# A Helical Minibinder Against RhaS

The target is RhaS, an HTH-type transcriptional activator from Gammaproteobacteria.

Target sequence: MKLLQRWLRKHFRLTKSIPGPLKQALESFNENAAPGVLNEQISVSQRHVERLFKHWMEMTPKQYQRILRVKRAIDYIREHSRANLAEVAHQFGFSDQAHMTREFRAIARITPGKV

Starting binder: EEEEEEEEEEEEEEEKEREIKLVKKAKKESFKTYEEQLEKASEEEYVEIFDSFVKKLFFLDKILLILLQS

The predicted pose of the binder on its target:
């Protein structure tokens, strides 16, 4: 186990520029895309991006996008106290208001109405 | 002179690898701490606990990306 980890670290150190697909994935998340959908500009397969992401970020891209999407929606609602929640759901890539509510509860344990 | 530069580069790479490992560990601990805080918190505290967790997560991710790009 430790010998394998040492070999992998040395191998990745020699190729430090490999995180390009990881950087591209992170940049694409700023476009309010739905979790699990990767930008077509990413040059490698989704499975490969997921492997890199889990290795370096300690979570899947989907988990990261879910957290980021809820955070962005919370920030928006706080800044726009009379925001239409159905429109917020659409703006931030939720399929509908019910879906947004379920994600808020799952990730932050609140509902959008209580923000 | 040349040996000193190579020794310094090797030490920098070793320290960087150690820092990456620490950041990854801190991220795992941040998820655990978040879950523990939510179990003990009242509903009124959930949003601030979530905000604090996300800020810490993003800060650690920035450090990790800087270390990886070196």
């Amino acid at each position: 186990m430790k010998l394998l980890q040492r070999w992998l670290r040395k191998h990745f150190r020699l190729t430090k520029s490999i995180p390009g697909p990881l950087k591209q994935a992170l940049e694409s998340f700023n476009e309010n895309a739905a979790p699990g959908v990767l930008n077509e500009q990413i040059s490698v397969s989704q499975r490969h991006v997921e492997r890199l992401f889990k290795h370096w970020m300690e979570m899947t891209p989907k988990q990261y996008q879910r957290i980021l999407r809820v955070k962005r929606a919370i920030d928006y609602i706080r800044e726009h106290s009379r925001a239409n929640l159905a429109e917020v759901a659409h703006q931030f890539g939720f399929s509908d208001q019910a879906h947004m509510t379920r994600e808020f509860r799952a990730i932050a344990r609140i509902t959008p109405g209580k923000v | 002179e040349e040996e000193e530069e190579e020794e310094e580069e090797e030490e920098e790479e070793e320290e960087k690898e150690r820092e990456i490992k620490l950041v990854k560990k801190a991220k795992k601990e941040s998820f655990k701490t978040y879950e523990e805080q939510l179990e003990k918190a009242s509903e009124e505290e959930y949003v601030e606990i979530f905000d604090s967790f996300v800020k810490k997560l993003f800060f650690l991710d920035k450090i990790l990306l800087i270390l990886l790009q070196s």

The 70-residue starting design meets RhaS with two helices. The first reaches the target's H55 to M59 and, further along, I107 and R109. The second sets F50 among the target's I67, V70, K71, I74, I107 and A108, with binder E43, E48 and D51 forming salt bridges nearby. All structures and binding changes here are computed, not measured in a laboratory. Mutations are always in the binder, and each variant is compared with the working design, the best so far.

## 1. Positions 48, 51 and 54

E48->L, D51->W and V54->W together are expected to reduce affinity. The variant has no reliable pose. Losing the salt bridges to RhaS K71 and R78 may contribute, as may crowding by the tryptophans.

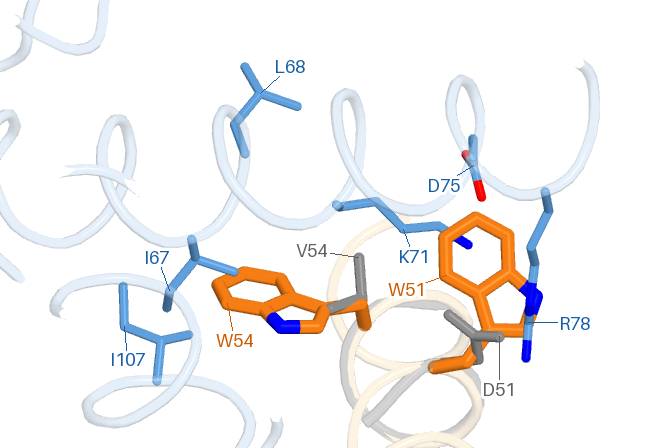
D51->W and V54->W overlaid on the earlier pose near RhaS K71 and R78, with old side chains gray, new ones orange and target residues blue. Only one of the repeated predictions is pictured each time, with dashes for its possible hydrogen bonds; the text follows the consensus of the predictions, so the two can differ.

## 2. Position 20

I20->M leaves predicted affinity about the same. Methionine rests on RhaS W56, which isoleucine only grazes, and the pose shifts without net benefit. The starting design stays.

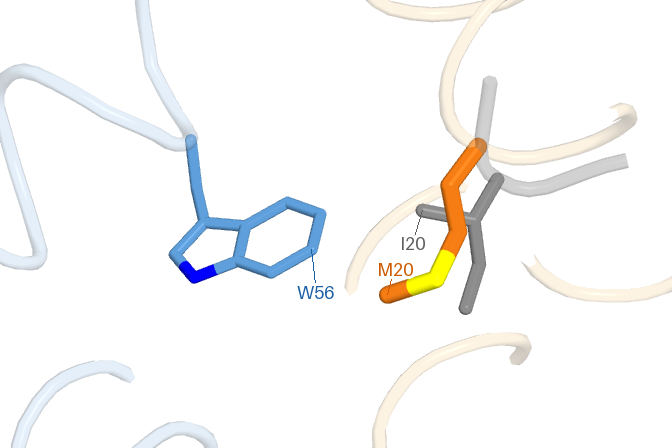
I20->M beside RhaS W56.

## 3. Positions 46, 58 and 69

With Y46->R, F58->T and Q69->N, the variant scores above the start and becomes the working design. Arginine keeps tyrosine's contacts with RhaS R109 and I110 and adds a hydrogen bond to the R109 backbone. Threonine largely withdraws from the target's Y64 and L68, while position 69 remains peripheral. In the shifted pose, binder E43 hydrogen-bonds to RhaS T111. No single mutation can take the credit.

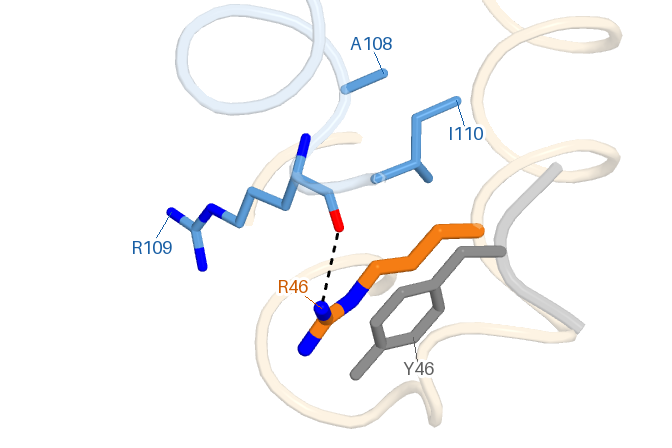
Y46->R with RhaS A108, R109 and I110.

## 4. Position 61

D61->A is expected to enhance affinity and is carried forward. Alanine gives up a hydrogen bond to RhaS Y64 but still touches its M57, and the binder's first helix gains contacts with the target's L3, W7 and W56. Holding a carboxylate against this nonpolar surface probably costs more than the bond repays; alanine also favors a helix.

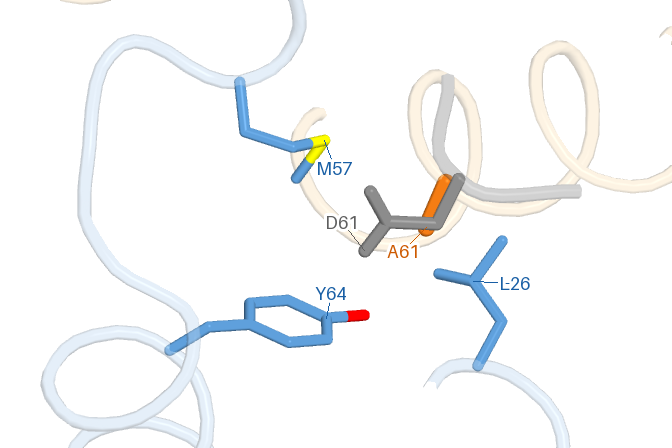
D61->A among RhaS L26, M57 and Y64.

## 5. Positions 20, 22 and 46

Combining I20->M, L22->A and R46->N makes little predicted difference, so the working design stands. Asparagine preserves the hydrogen bond to the RhaS R109 backbone. Methionine touches the target's L4 but leaves its W7, and position 22 has no lasting contact either way.

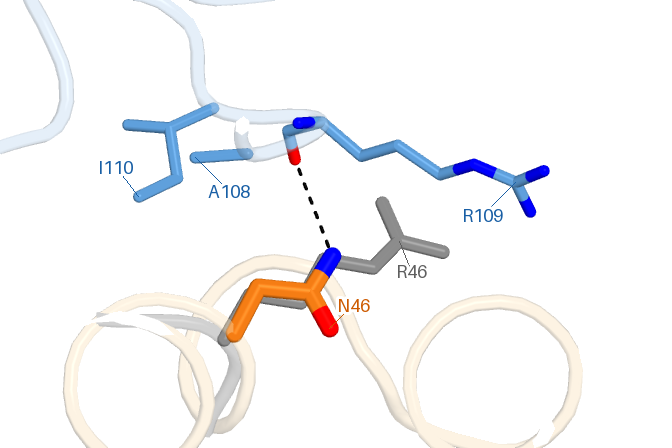
R46->N with RhaS A108, R109 and I110.

## 6. Positions 31, 53 and 60

F31->I, F53->P and L60->H are expected to reduce affinity sharply. No dependable pose emerges. Binder F31 and L60 previously lay against RhaS M59 and M57, respectively. A proline in mid-helix, unable to donate a backbone hydrogen bond, is a plausible cause, though it is not tested alone.

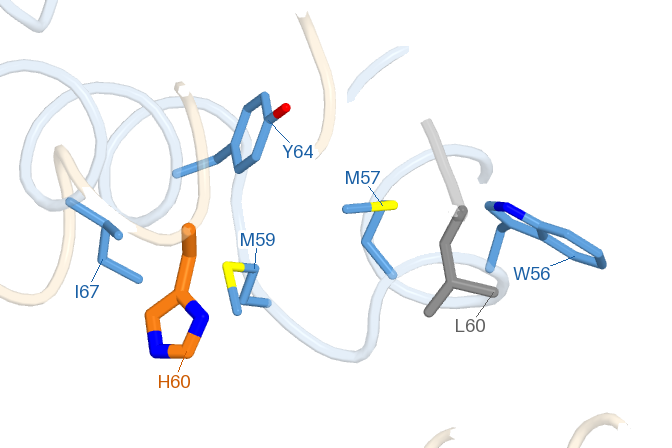
L60->H overlaid on the earlier pose near RhaS W56 and M57.

## 7. Position 47

V47->I scores level with the working design and is not kept. The larger side chain stays on RhaS I110 and exchanges the target's R78 for V115, apparently an even trade.

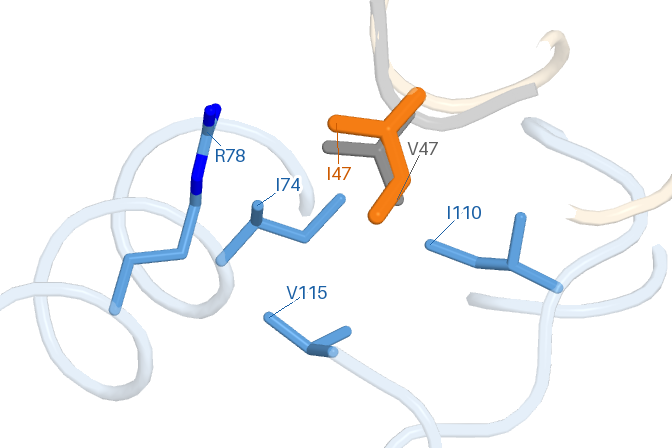
V47->I among RhaS R78, I110 and V115.

## 8. Positions 16, 19 and 46

Predicted affinity holds steady with K16->D, E19->K and R46->Y, and the working design remains. Aspartate hydrogen-bonds to the backbone of RhaS L3 and L4, and lysine leans on that L4. Meanwhile, position 46 loses its bond to the target's R109, and binder E43 lets go of RhaS T111. Gains and losses may cancel.

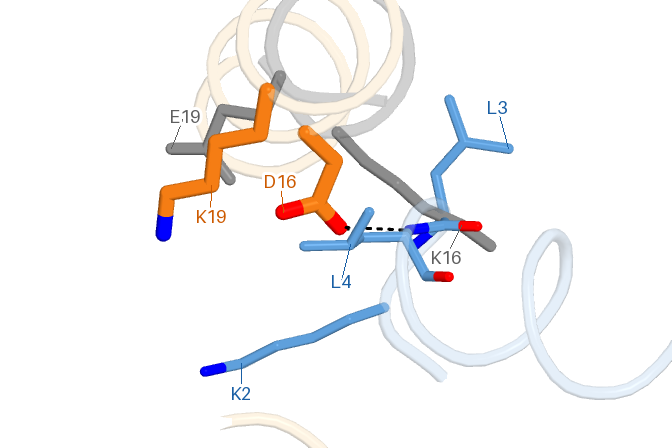
K16->D and E19->K near RhaS L3 and L4, with the old binder overlaid on the new pose.

## 9. Positions 27, 51 and 54

The variant carrying K27->M, D51->Y and V54->D scores below the working design. Methionine drops a hydrogen bond to the RhaS W56 backbone. Tyrosine bonds to the target's D75 but forfeits salt bridges to its K71 and R78, and the new aspartate touches that K71 without forming one. As in variant 1, removing binder D51 accompanies a decline, although neither variant isolates it.

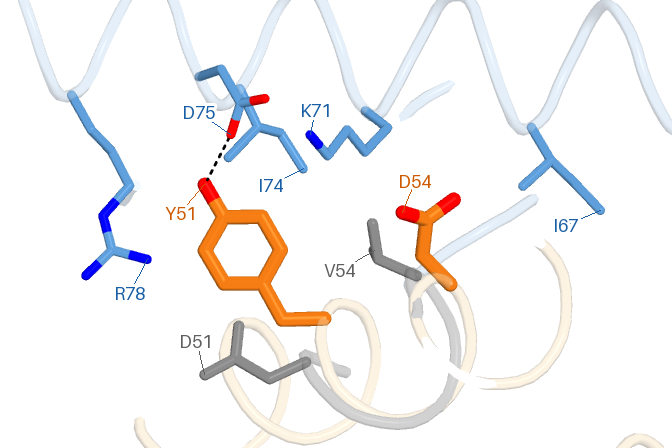
D51->Y and V54->D near RhaS K71, D75 and R78, with the old binder overlaid on the new pose.

## 10. Position 39

E39->A has no appreciable effect on predicted affinity and is set aside. Both residues merely brush RhaS R109, so there seems little to lose here.

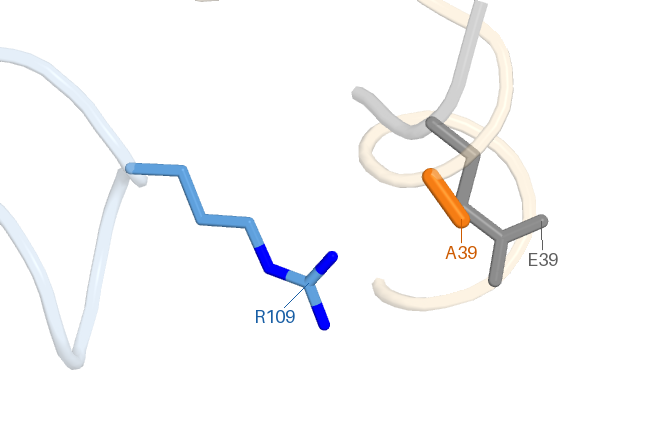
E39->A beside RhaS R109.

## 11. Positions 17, 20 and 31

E17->L, I20->M and F31->Q are expected to enhance affinity greatly, giving a new working design. The pose shifts: leucine reaches RhaS W56, where glutamate had no stable contact, and methionine joins it from the target's L4 and W7. Glutamine mostly releases RhaS M59. Covering the indole with nonpolar side chains is a likely benefit, but I20->M was neutral in variants 2 and 5, and the gain belongs to the set.

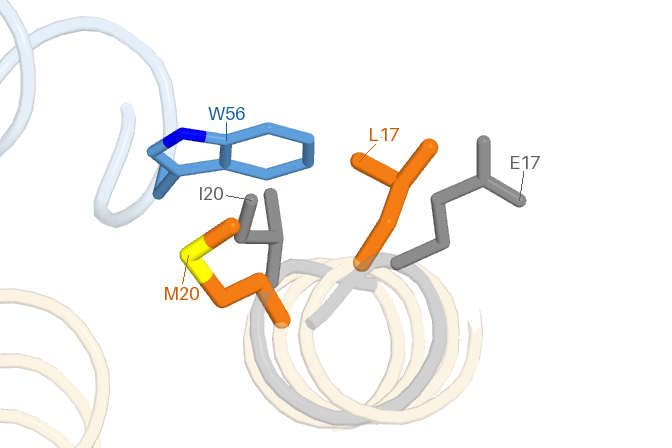
E17->L and I20->M at RhaS W56, with the old binder overlaid on the new pose.

## 12. Position 34

Y34->F scores much like the working design, which is retained. Removing the hydroxyl ends a hydrogen bond to the RhaS I107 backbone, suggesting that this bond contributes little overall.

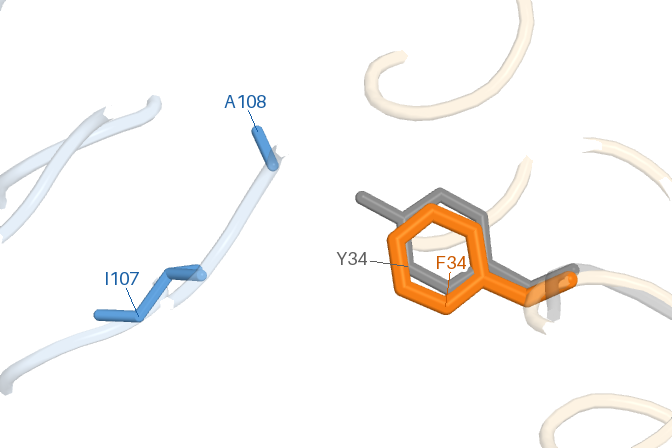
Y34->F near RhaS I107 and A108.

## 13. Positions 43, 63 and 67

Together, E43->P, I63->A and L67->I lower predicted affinity. Proline cannot keep glutamate's hydrogen bonds to RhaS T111 or its salt bridge to the target's K114. Positions 63 and 67 both leave RhaS W7, and binder L17 and M20 slide off the target's W56. Any of these losses could matter.

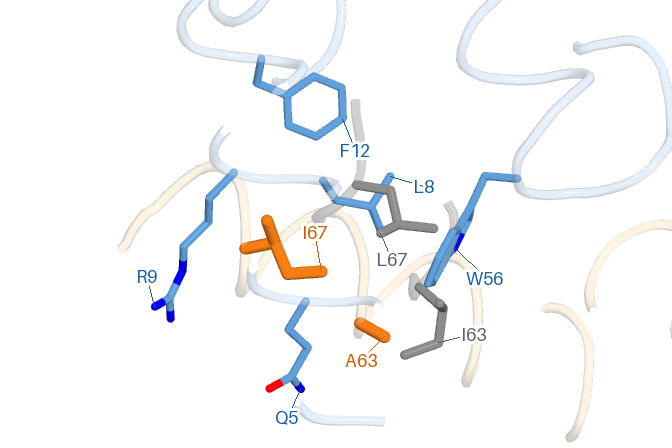
I63->A and L67->I near RhaS Q5, L8 and W56, with the old binder overlaid on the new pose.

## 14. Position 59

F59->I alone is expected to reduce affinity. Phenylalanine meets RhaS F12, whereas the shorter isoleucine finds no consistent partner. Binder L17 and M20 again leave the target's W56, so the aromatic contact may help hold the whole pose.

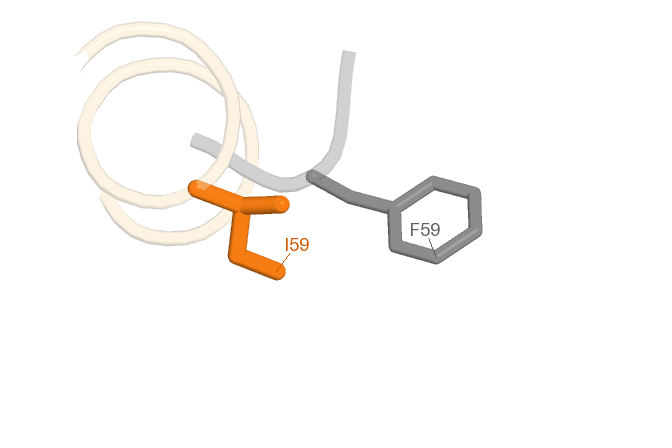
F59->I with the old binder overlaid on the new pose and no target residue close enough to draw.

## 15. Position 21

With K21->L, the variant scores below the working design. Lysine lies against RhaS W56; leucine loses that contact, and the pose moves. Lysine's long, flexible chain and positive charge may suit the indole better than a purely hydrophobic group.

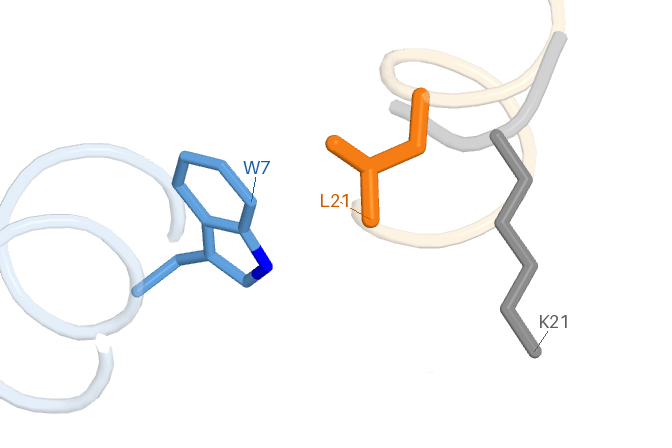
K21->L near RhaS W7, with the old binder overlaid on the new pose.

## 16. Positions 38, 64 and 65

A large drop in affinity is predicted for L38->Y, L64->V and L65->M. Tyrosine adds a hydrogen bond to the RhaS A108 backbone, but valine loses the target's F53 and methionine its F29. Binder L17 also leaves RhaS W56. Poorer filling of the aromatic surface plausibly outweighs the new bond.

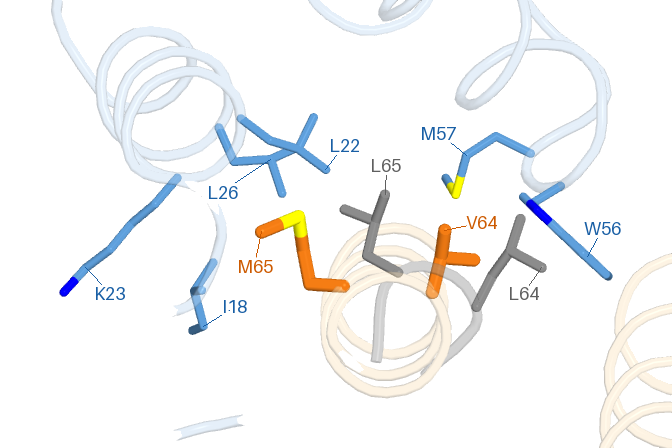
L64->V and L65->M near RhaS L26, W56 and M57, with the old binder overlaid on the new pose.

## 17. Positions 21, 46 and 61

K21->F, R46->K and A61->P score far below the working design. Lysine reproduces arginine's contacts, but phenylalanine, like leucine before it, loses RhaS W56. Proline trades the target's F53 for its L26 and M57 and may distort the binder's second helix.

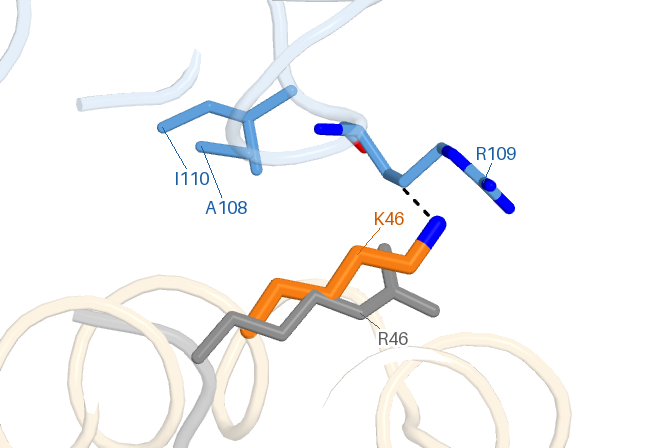
R46->K with RhaS A108, R109 and I110.

## 18. Positions 46, 47 and 60

R46->V, V47->I and L60->F are expected to reduce affinity. Valine loses the hydrogen bond to the RhaS R109 backbone, and binder E43 detaches from the target's T111. Isoleucine adds RhaS V115, and phenylalanine stays on RhaS M57. Variant 8 tolerates similar losses, so the contacts do not fully explain this result.

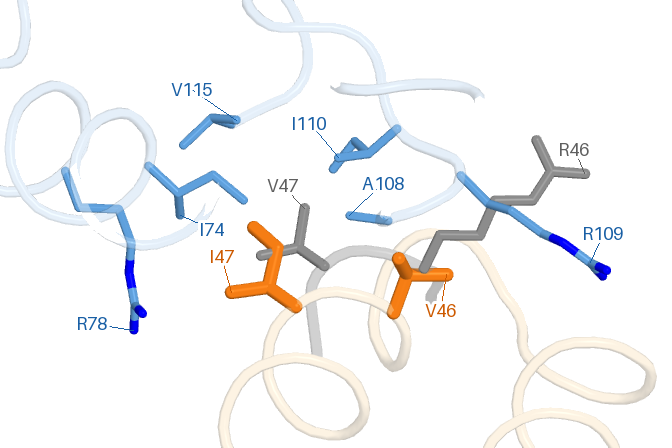
R46->V and V47->I near RhaS R78, R109, I110 and V115.

## The resulting design

Variant 11 is the best overall, with a confidently modelled interface, and scores far above the start. It carries E17->L, I20->M, F31->Q, Y46->R, F58->T, D61->A and Q69->N.

Final binder: EEEEEEEEEEEEEEEKLREMKLVKKAKKESQKTYEEQLEKASEEERVEIFDSFVKKLTFLAKILLILLNS

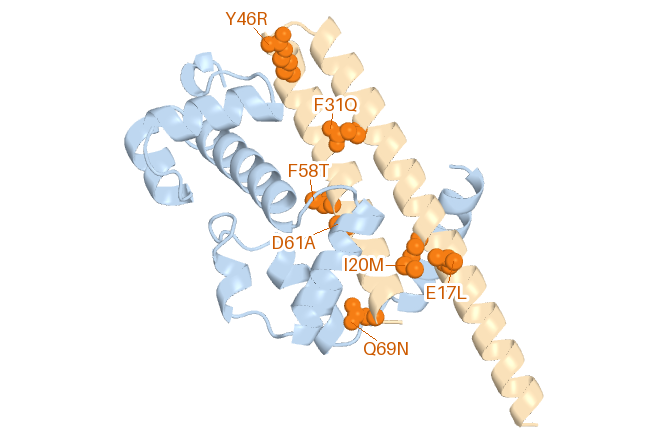
The final complex, with RhaS pale blue, the binder pale orange and side chains that differ from the start as orange spheres.

## What RhaS wants from a binder

The predictions favor covering RhaS W56 with long side chains, here binder L17, M20 and K21. On the second helix they favor an aromatic residue at 59 against the target's F12, a small uncharged alanine at 61 and, less certainly, leucines at 64 and 65 against the target's F53 and F29.

Binder F50 retains its largely nonpolar pocket, although no variant tests it. Around it, grouped mutations suggest keeping acidic residues at 51, facing RhaS K71 and R78, and at 43, facing RhaS K114. Arginine at 46 suits the target's R109 backbone, but asparagine and tyrosine appear in neutral variants. Positions 34, 39 and 47 tolerate the modest changes tried.

The predictions argue against leucine or phenylalanine at 21, isoleucine at 59 and trading the salt bridges of binder D51 for bulk. Every variant that puts proline into the second helix also scores lower, though always alongside other mutations.